The target is ribosomal protein L7Ae from Holdemania, a member of a family of RNA-binding proteins. Its site is a mostly helical surface on which aromatic side chains lie beside lysines, arginines and an aspartate.

Target sequence: MNNKVSGLLGIAARARKVATGDSVMAAIRQNKAKLVLLCTDCGSNAQKKIQDKCRFYGVDWIVEGTAEELSAVLGQPKRIACAILDEGLARSIQDAVMK

Starting design, a 94-residue minibinder: SNPGEKEVLKFVAELEKERKGYEPRNQQHISVILIMIADIVRASPKSARRLLRILRRLRRHMKKYINDPEKLKEKLVEIHDELEKVQDEVDAEQ

The predicted pose of the binder on its target:
């Protein structure tokens, strides 16, 4: 995982601007998710379901980091995805992935 | 190939052509729905009859609300929610 992304994700988690686990899909449906982060090693079925929902509701996603890296940054076990709930932090993360 | 699957995919192709007459946001909603239906029937051909019923309802909503994009969106959300449940059921059978 990119060090800038890791740092920004950690900030978002501490600010309680991250949805994880079952809350990711709800956040997408409710238009609260500004960016979805998927791990590089998530299962193809899980990836497809999240991406399909993102496409339907018009939510951007990125693939960055392993499940291990994501779980470590969030301080939560077994996380394959998360949703960034703050537009500014989501934009900063997207910019960091592009660099 | 399974005759029901073929009928579903033919219907999907017909609605894909009809989709292009709709407001751009609803074109995308319909496109995602049609892709989901095609994926489900390929993974579970026995779902074909249920998916045909959904496709017929989708076509009715498209015709009825062609001039009411917000109402059409509401119906497309309902269909998308239903398809997620169908997908979950198919995945559980795998």
């Amino acid at each position: 995982m990119n060090n800038k992304v890791s740092g920004l994700l950690g900030i978002a988690a501490r600010a309680r601007k991250v949805a994880t686990g079952d809350s990711v899909m709800a956040a997408i449906r409710q238009n609260k998710a500004k960016l979805v982060l998927l791990c590089t090693d998530c299962g193809s079925n899980a990836q497809k379901k999240i991406q399909d929902k993102c496409r339907f509701y018009g939510v951007d996603w990125i693939v960055e980091g392993t499940a291990e890296e994501l779980s470590a940054v969030l301080g939560q076990p077994k996380r394959i995805a998360c949703a960034i709930l703050d537009e500014g932090l989501a934009r900063s993360i997207q910019d960091a992935v592009m660099k | 190939s399974n005759p029901g699957e073929k009928e579903v995919l033919k219907f999907v192709a017909e609605l894909e052509k009809e989709r292009k007459g709709y407001e751009p946001r609803n074109q995308q909603h319909i496109s995602v729905i049609l892709i989901m239906i095609a994926d489900i029937v390929r993974a579970s051909p026995k779902s074909a009859r249920r998916l045909l019923r959904i496709l017929r309802r989708l076509r009715r909503h498209m015709k009825k609300y062609i001039n009411d994009p917000e109402k059409l969106k509401e119906k497309l959300v309902e269909i998308h929610d239903e398809l997620e449940k169908v997908q979950d059921e198919v995945d559980a059978e795998q």

All structures and binding outcomes described here are computed, and none is measured. The starting binder meets the target through helices 2 and 4. Its His29, Val32, Ile33, Val77 and His80 gather around target Phe56, and Val32 also touches target Arg55. Salt bridges link binder Asp39 to target Lys48, binder Asp81 to target Arg29, binder Glu84 to target Lys53, and binder Asp88 and Asp91 to target Lys49. Each round makes a substitution in the incumbent, the best binder so far, and ranks the variant against it.

All told, the p.Val77Met variant is predicted to bind the target far more weakly than the starting design. Val77, on binder helix 4, rests against target Phe56, whereas the methionine variant cannot be placed on the target with confidence. A longer side chain may not fit the space that the compact valine fills.

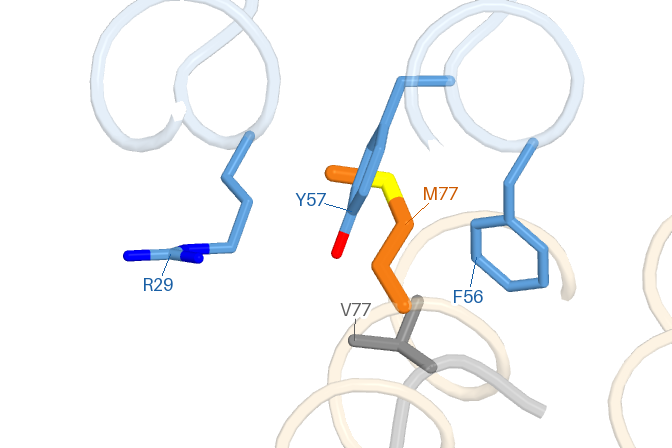
Close-up of p.Val77Met, with the old side chain in gray, the new one in orange, and target Arg29, Phe56 and Tyr57 in blue. Only one of the repeated predictions is pictured each time, with dashes for its possible hydrogen bonds; the description keeps to bonds found in a majority of the models.

The p.Glu84Leu variant's predicted affinity decreases sharply. Glu84 on binder helix 4 forms a salt bridge with target Lys53, and no reliable binding geometry emerges with leucine. A hydrocarbon side chain cannot balance the lysine's positive charge, which plausibly accounts for the loss.

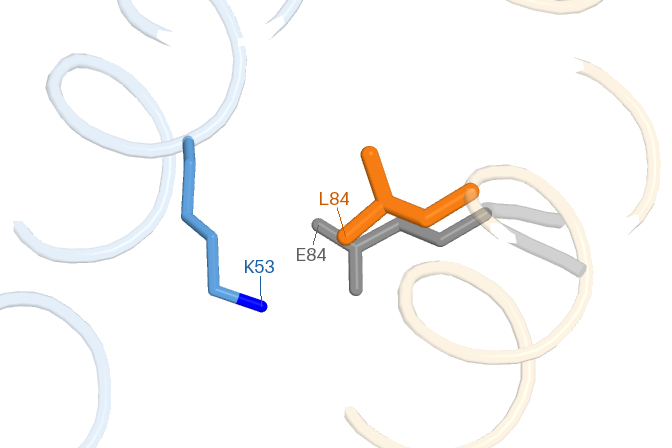
Close-up of p.Glu84Leu with target Lys53.

The next round assesses p.Asp39Trp, whose modelled binding is far weaker than the incumbent's. Asp39 on binder helix 2 lies against target Lys48 and pairs with its charge. The variant's placement is uncertain, so its contacts are unknown, but both the missing carboxylate and the bulky ring could contribute.

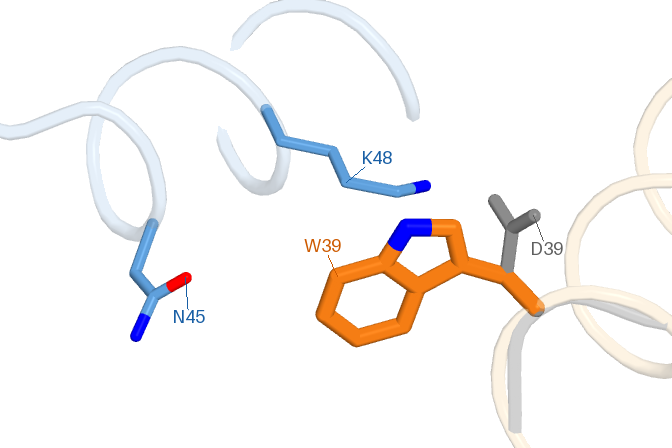
The p.Asp39Trp variant laid onto the earlier design's pose, with target Asn45 and Lys48.

For p.Val77Tyr, predicted affinity is far down. The contact between binder Val77 and target Phe56 gives way to a poorly defined complex. Aromatic rings can stack favorably, but tyrosine, like methionine, probably needs more room than this position offers.

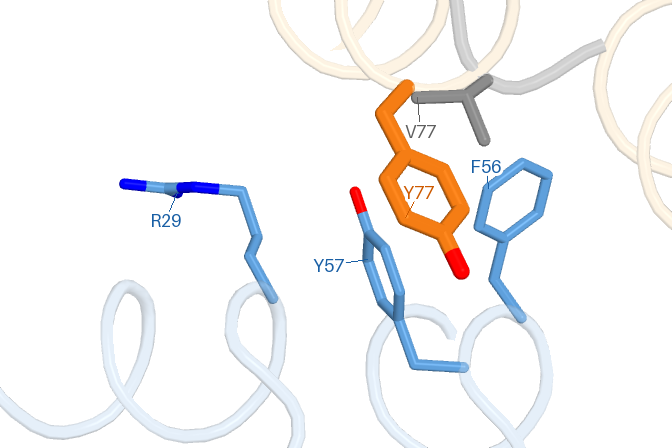
Close-up of p.Val77Tyr with target Arg29, Phe56 and Tyr57.

Given p.Val32Trp, computed binding drops steeply. Val32 on binder helix 2 sits against target Arg55 and Phe56, and the tryptophan variant has no dependable orientation on the target. If the helix approaches closely here, a large indole ring would hold the surfaces apart.

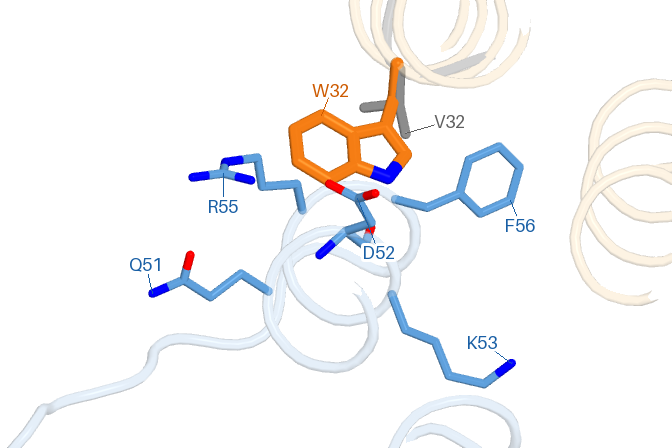
The p.Val32Trp variant laid onto the earlier design's pose, with target Gln51, Asp52, Lys53, Arg55 and Phe56.

Following p.Ile33Tyr, predicted affinity decreases greatly relative to the incumbent. Ile33 on binder helix 2 supplies a nonpolar surface for target Phe56, while the variant yields no trustworthy arrangement of the proteins. Tyrosine's longer ring and polar hydroxyl may disturb the fit around the phenylalanine.

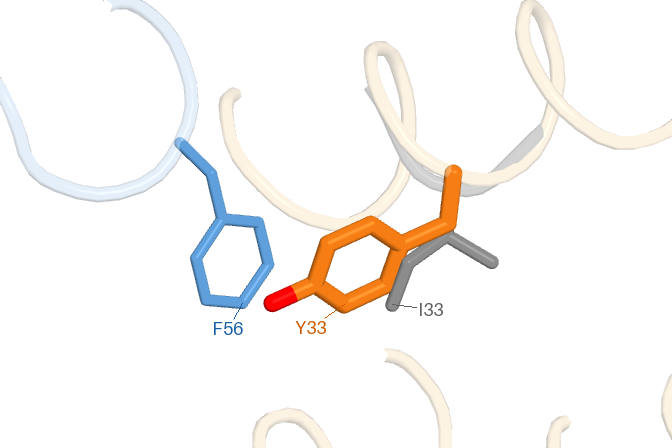
The p.Ile33Tyr variant laid onto the earlier design's pose, with target Phe56.

Overall, the p.Val77Leu variant is expected to bind much more weakly. Leucine keeps the aliphatic character of the valine that touches target Phe56, yet the complex becomes uncertain. Together with methionine and tyrosine, this suggests that binder position 77 needs valine's size or branching as well as its hydrophobicity.

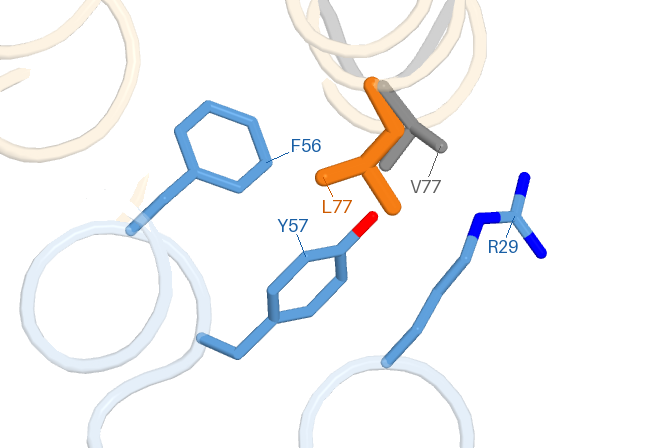
The p.Val77Leu variant laid onto the earlier design's pose, with target Arg29, Phe56 and Tyr57.

The p.Asp39Leu variant's computed affinity decreases. Leucine cannot reproduce the aspartate's salt bridge to target Lys48, and the variant has no well-supported binding mode. The penalty is smaller than with tryptophan, consistent with a cost for losing the charge and a further cost for bulk.

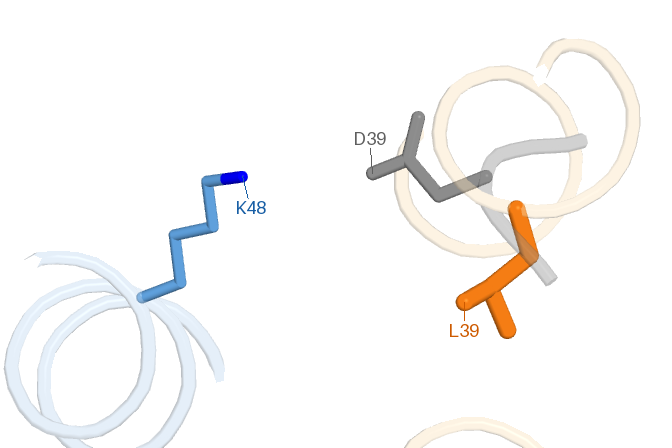
Close-up of p.Asp39Leu with target Lys48.

When p.Glu84Trp is assessed, its predicted binding is far weaker than the incumbent's. The charge that pairs with target Lys53 is removed, and the binder's position is again unresolved. Leucine and tryptophan differ widely in shape but fare alike, pointing to the lost salt bridge as the likely common cause. The starting design remains the incumbent.

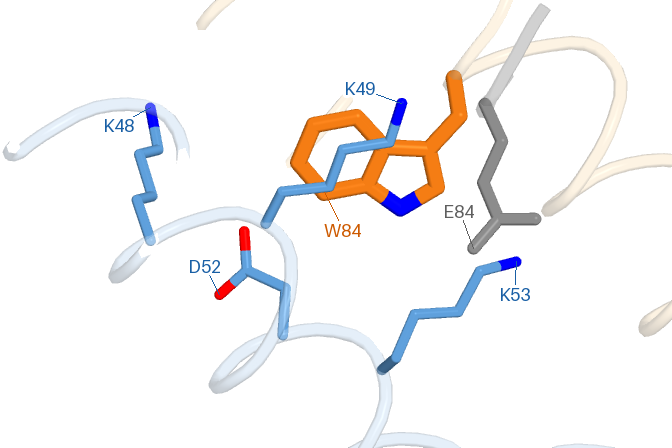
Close-up of p.Glu84Trp with target Lys48, Lys49, Asp52 and Lys53.

For p.His29Glu, predicted affinity is up by a large margin, and the variant becomes the incumbent. Glutamate at this helix 2 position lies against target Phe56, as histidine does. The new contacts appear elsewhere: binder Val32 reaches target Asp52, and binder Leu76 on helix 4 joins the group around target Phe56. The gain may therefore reflect better seating of both helices. An acid also seems suited to this basic surface, but Glu29 shows no salt bridge to the target.

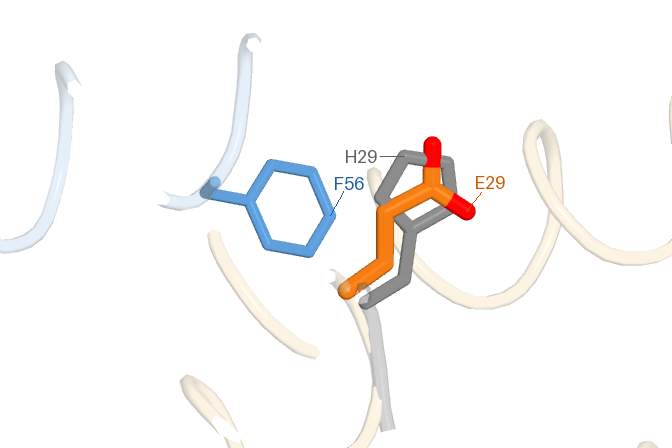
Close-up of p.His29Glu with target Phe56.

With p.Val32Ala added, modelled binding rises. Alanine keeps valine's contacts with target Arg55 and Phe56 and gives up the one with target Asp52. Its small methyl group may let helix 2 settle closer, which would also fit the loss with tryptophan. Binder Asp39 now lies near target Asp52, a potentially repulsive pairing that does not cancel the gain. The new incumbent carries p.His29Glu+p.Val32Ala.

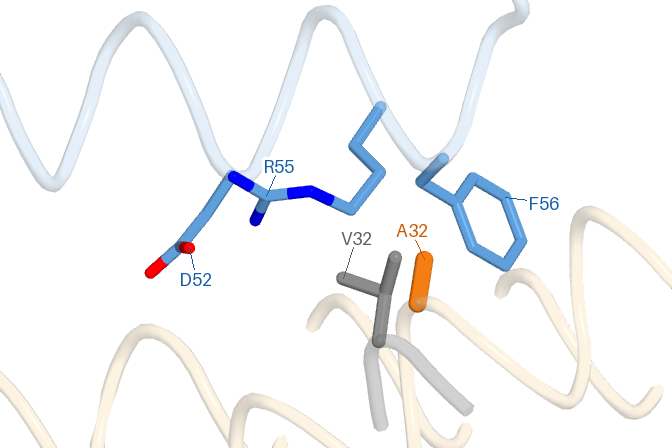
Close-up of p.Val32Ala with target Asp52, Arg55 and Phe56.

After p.Ala32Glu, computed affinity falls far below the incumbent's. Alanine fits against target Arg55 and Phe56, but the glutamate variant cannot be positioned reliably. Although glutamate could in principle pair with the arginine, it probably crowds a tight spot and may be repelled by target Asp52.

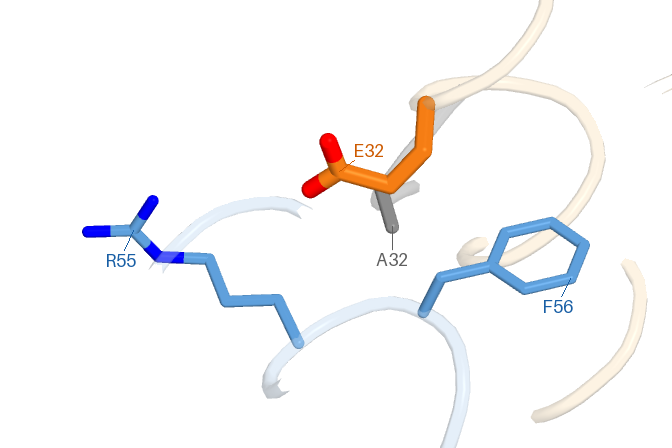
Close-up of p.Ala32Glu with target Arg55 and Phe56.

On balance, the p.Asp81Ala variant is predicted to bind more weakly. Asp81 on binder helix 4 forms a salt bridge with target Arg29, whereas alanine makes no persistent contact with the target. The short, neutral side chain appears to give up a useful charge pair with nothing to replace it, and Asp81 is retained.

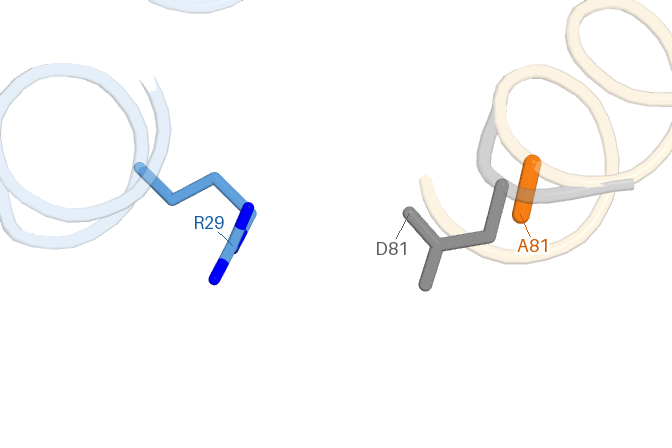
Close-up of p.Asp81Ala with target Arg29.

The p.Ile35Glu variant's predicted affinity is essentially maintained. Ile35 on binder helix 2 only grazes target Arg55, and glutamate does likewise without forming a salt bridge. An opposite charge seems to add little from so marginal a position, and the substitution is not carried forward.

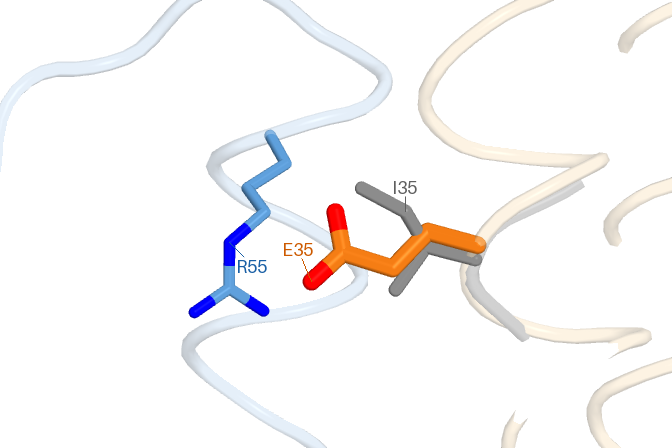
Close-up of p.Ile35Glu with target Arg55.

In the round that assesses p.Glu29Lys, modelled binding is on par with the incumbent's. Lysine preserves the contact with target Phe56 and adds a hydrogen bond to that residue's backbone, with no clear net benefit. Because charge reversal is tolerated, glutamate's advantage over histidine is unlikely to rest on negative charge. Glutamate and lysine both have flexible chains that may fit against the phenylalanine better than an imidazole ring does. The incumbent keeps Glu29.

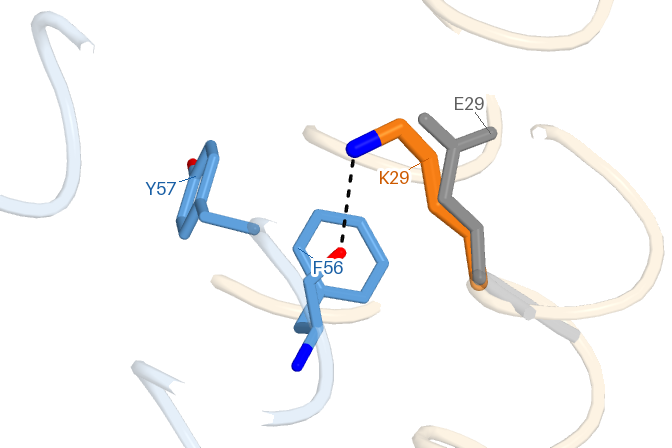
Close-up of p.Glu29Lys with target Phe56 and Tyr57.

For p.His80Phe, predicted affinity is about flat. His80 on binder helix 4 touches target Phe56, and phenylalanine extends that contact to target Asp52 and Lys53. The broader packing may be offset by the cost of placing a nonpolar ring against charged groups, though the contacts alone do not settle this. His80 stays.

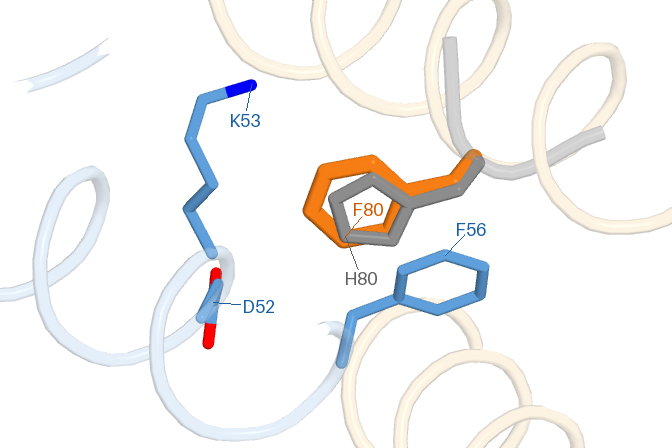
Close-up of p.His80Phe with target Asp52, Lys53 and Phe56.

Given p.Asp91Thr, computed binding stays roughly level. The salt bridge from Asp91 on binder helix 4 to target Lys49 is lost, and threonine merely brushes target Asn45. Binder Asp88 pairs with the same lysine in the incumbent, which may make Asp91 dispensable. The substitution is not adopted.

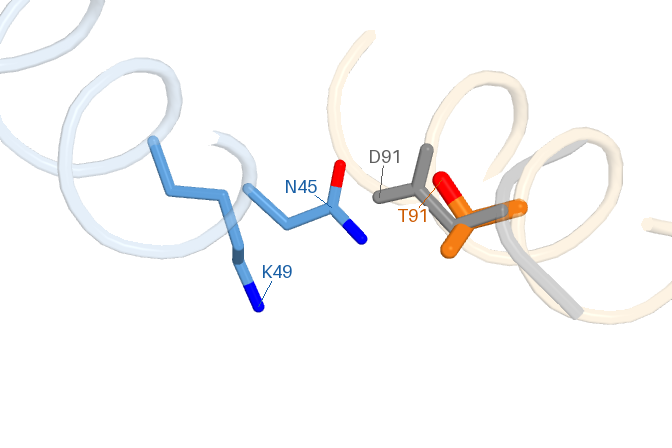
Close-up of p.Asp91Thr with target Asn45 and Lys49.

Following p.Ile35Ala, expected affinity is about the same as the incumbent's. Alanine, like isoleucine, makes only glancing contact with target Arg55. Similar results for branched, acidic and small side chains suggest that binder position 35 contributes little to the interface, and Ile35 is left in place.

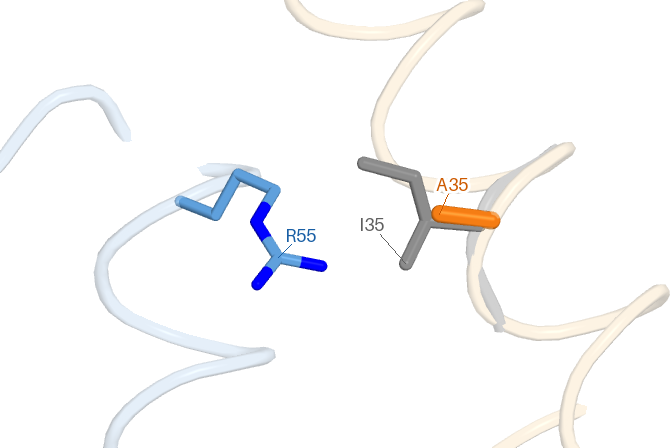
Close-up of p.Ile35Ala with target Arg55.

The best-ranked design of the series is p.His29Glu+p.Val32Ala. It is predicted to bind far more strongly than the starting design, and its interface is modelled with confidence.

Final sequence: SNPGEKEVLKFVAELEKERKGYEPRNQQEISAILIMIADIVRASPKSARRLLRILRRLRRHMKKYINDPEKLKEKLVEIHDELEKVQDEVDAEQ

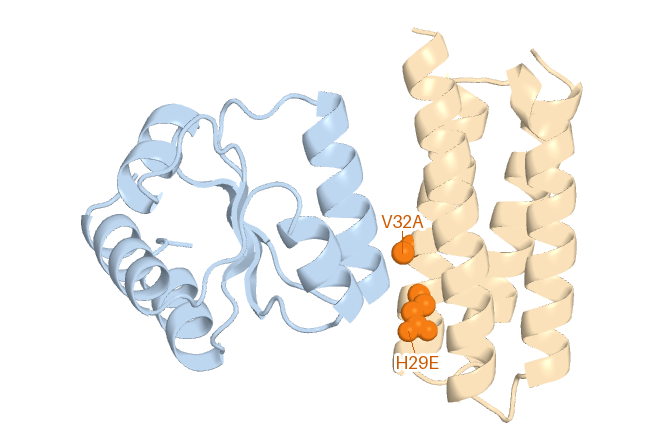
The whole final complex, with the target in pale blue, the binder in pale orange, and the side chains changed by p.His29Glu+p.Val32Ala as orange spheres.

The predictions favor a binder that fits closely around target Phe56, using positions 29, 32 and 33 on helix 2 and positions 76, 77 and 80 on helix 4. Among the side chains compared, they prefer a small alanine at 32, isoleucine at 33, a compact valine at 77, and flexible glutamate or lysine over histidine at 29. Position 80 accepts either a histidine or a phenylalanine ring. Binder Leu76 against target Phe56 and binder Met36 against target Asp52 add further packing, although neither is varied.

Around this center, the predictions favor acidic binder residues facing the target's basic ones: Asp39 for target Lys48, Asp81 for target Arg29 and Glu84 for target Lys53. Binder Asp91 appears replaceable while Asp88 is available to target Lys49, and binder position 35 is permissive. The changes to avoid, as modelled, are larger side chains at binder positions 32, 33 and 77, and nonpolar replacements for the acids at 39, 81 and 84.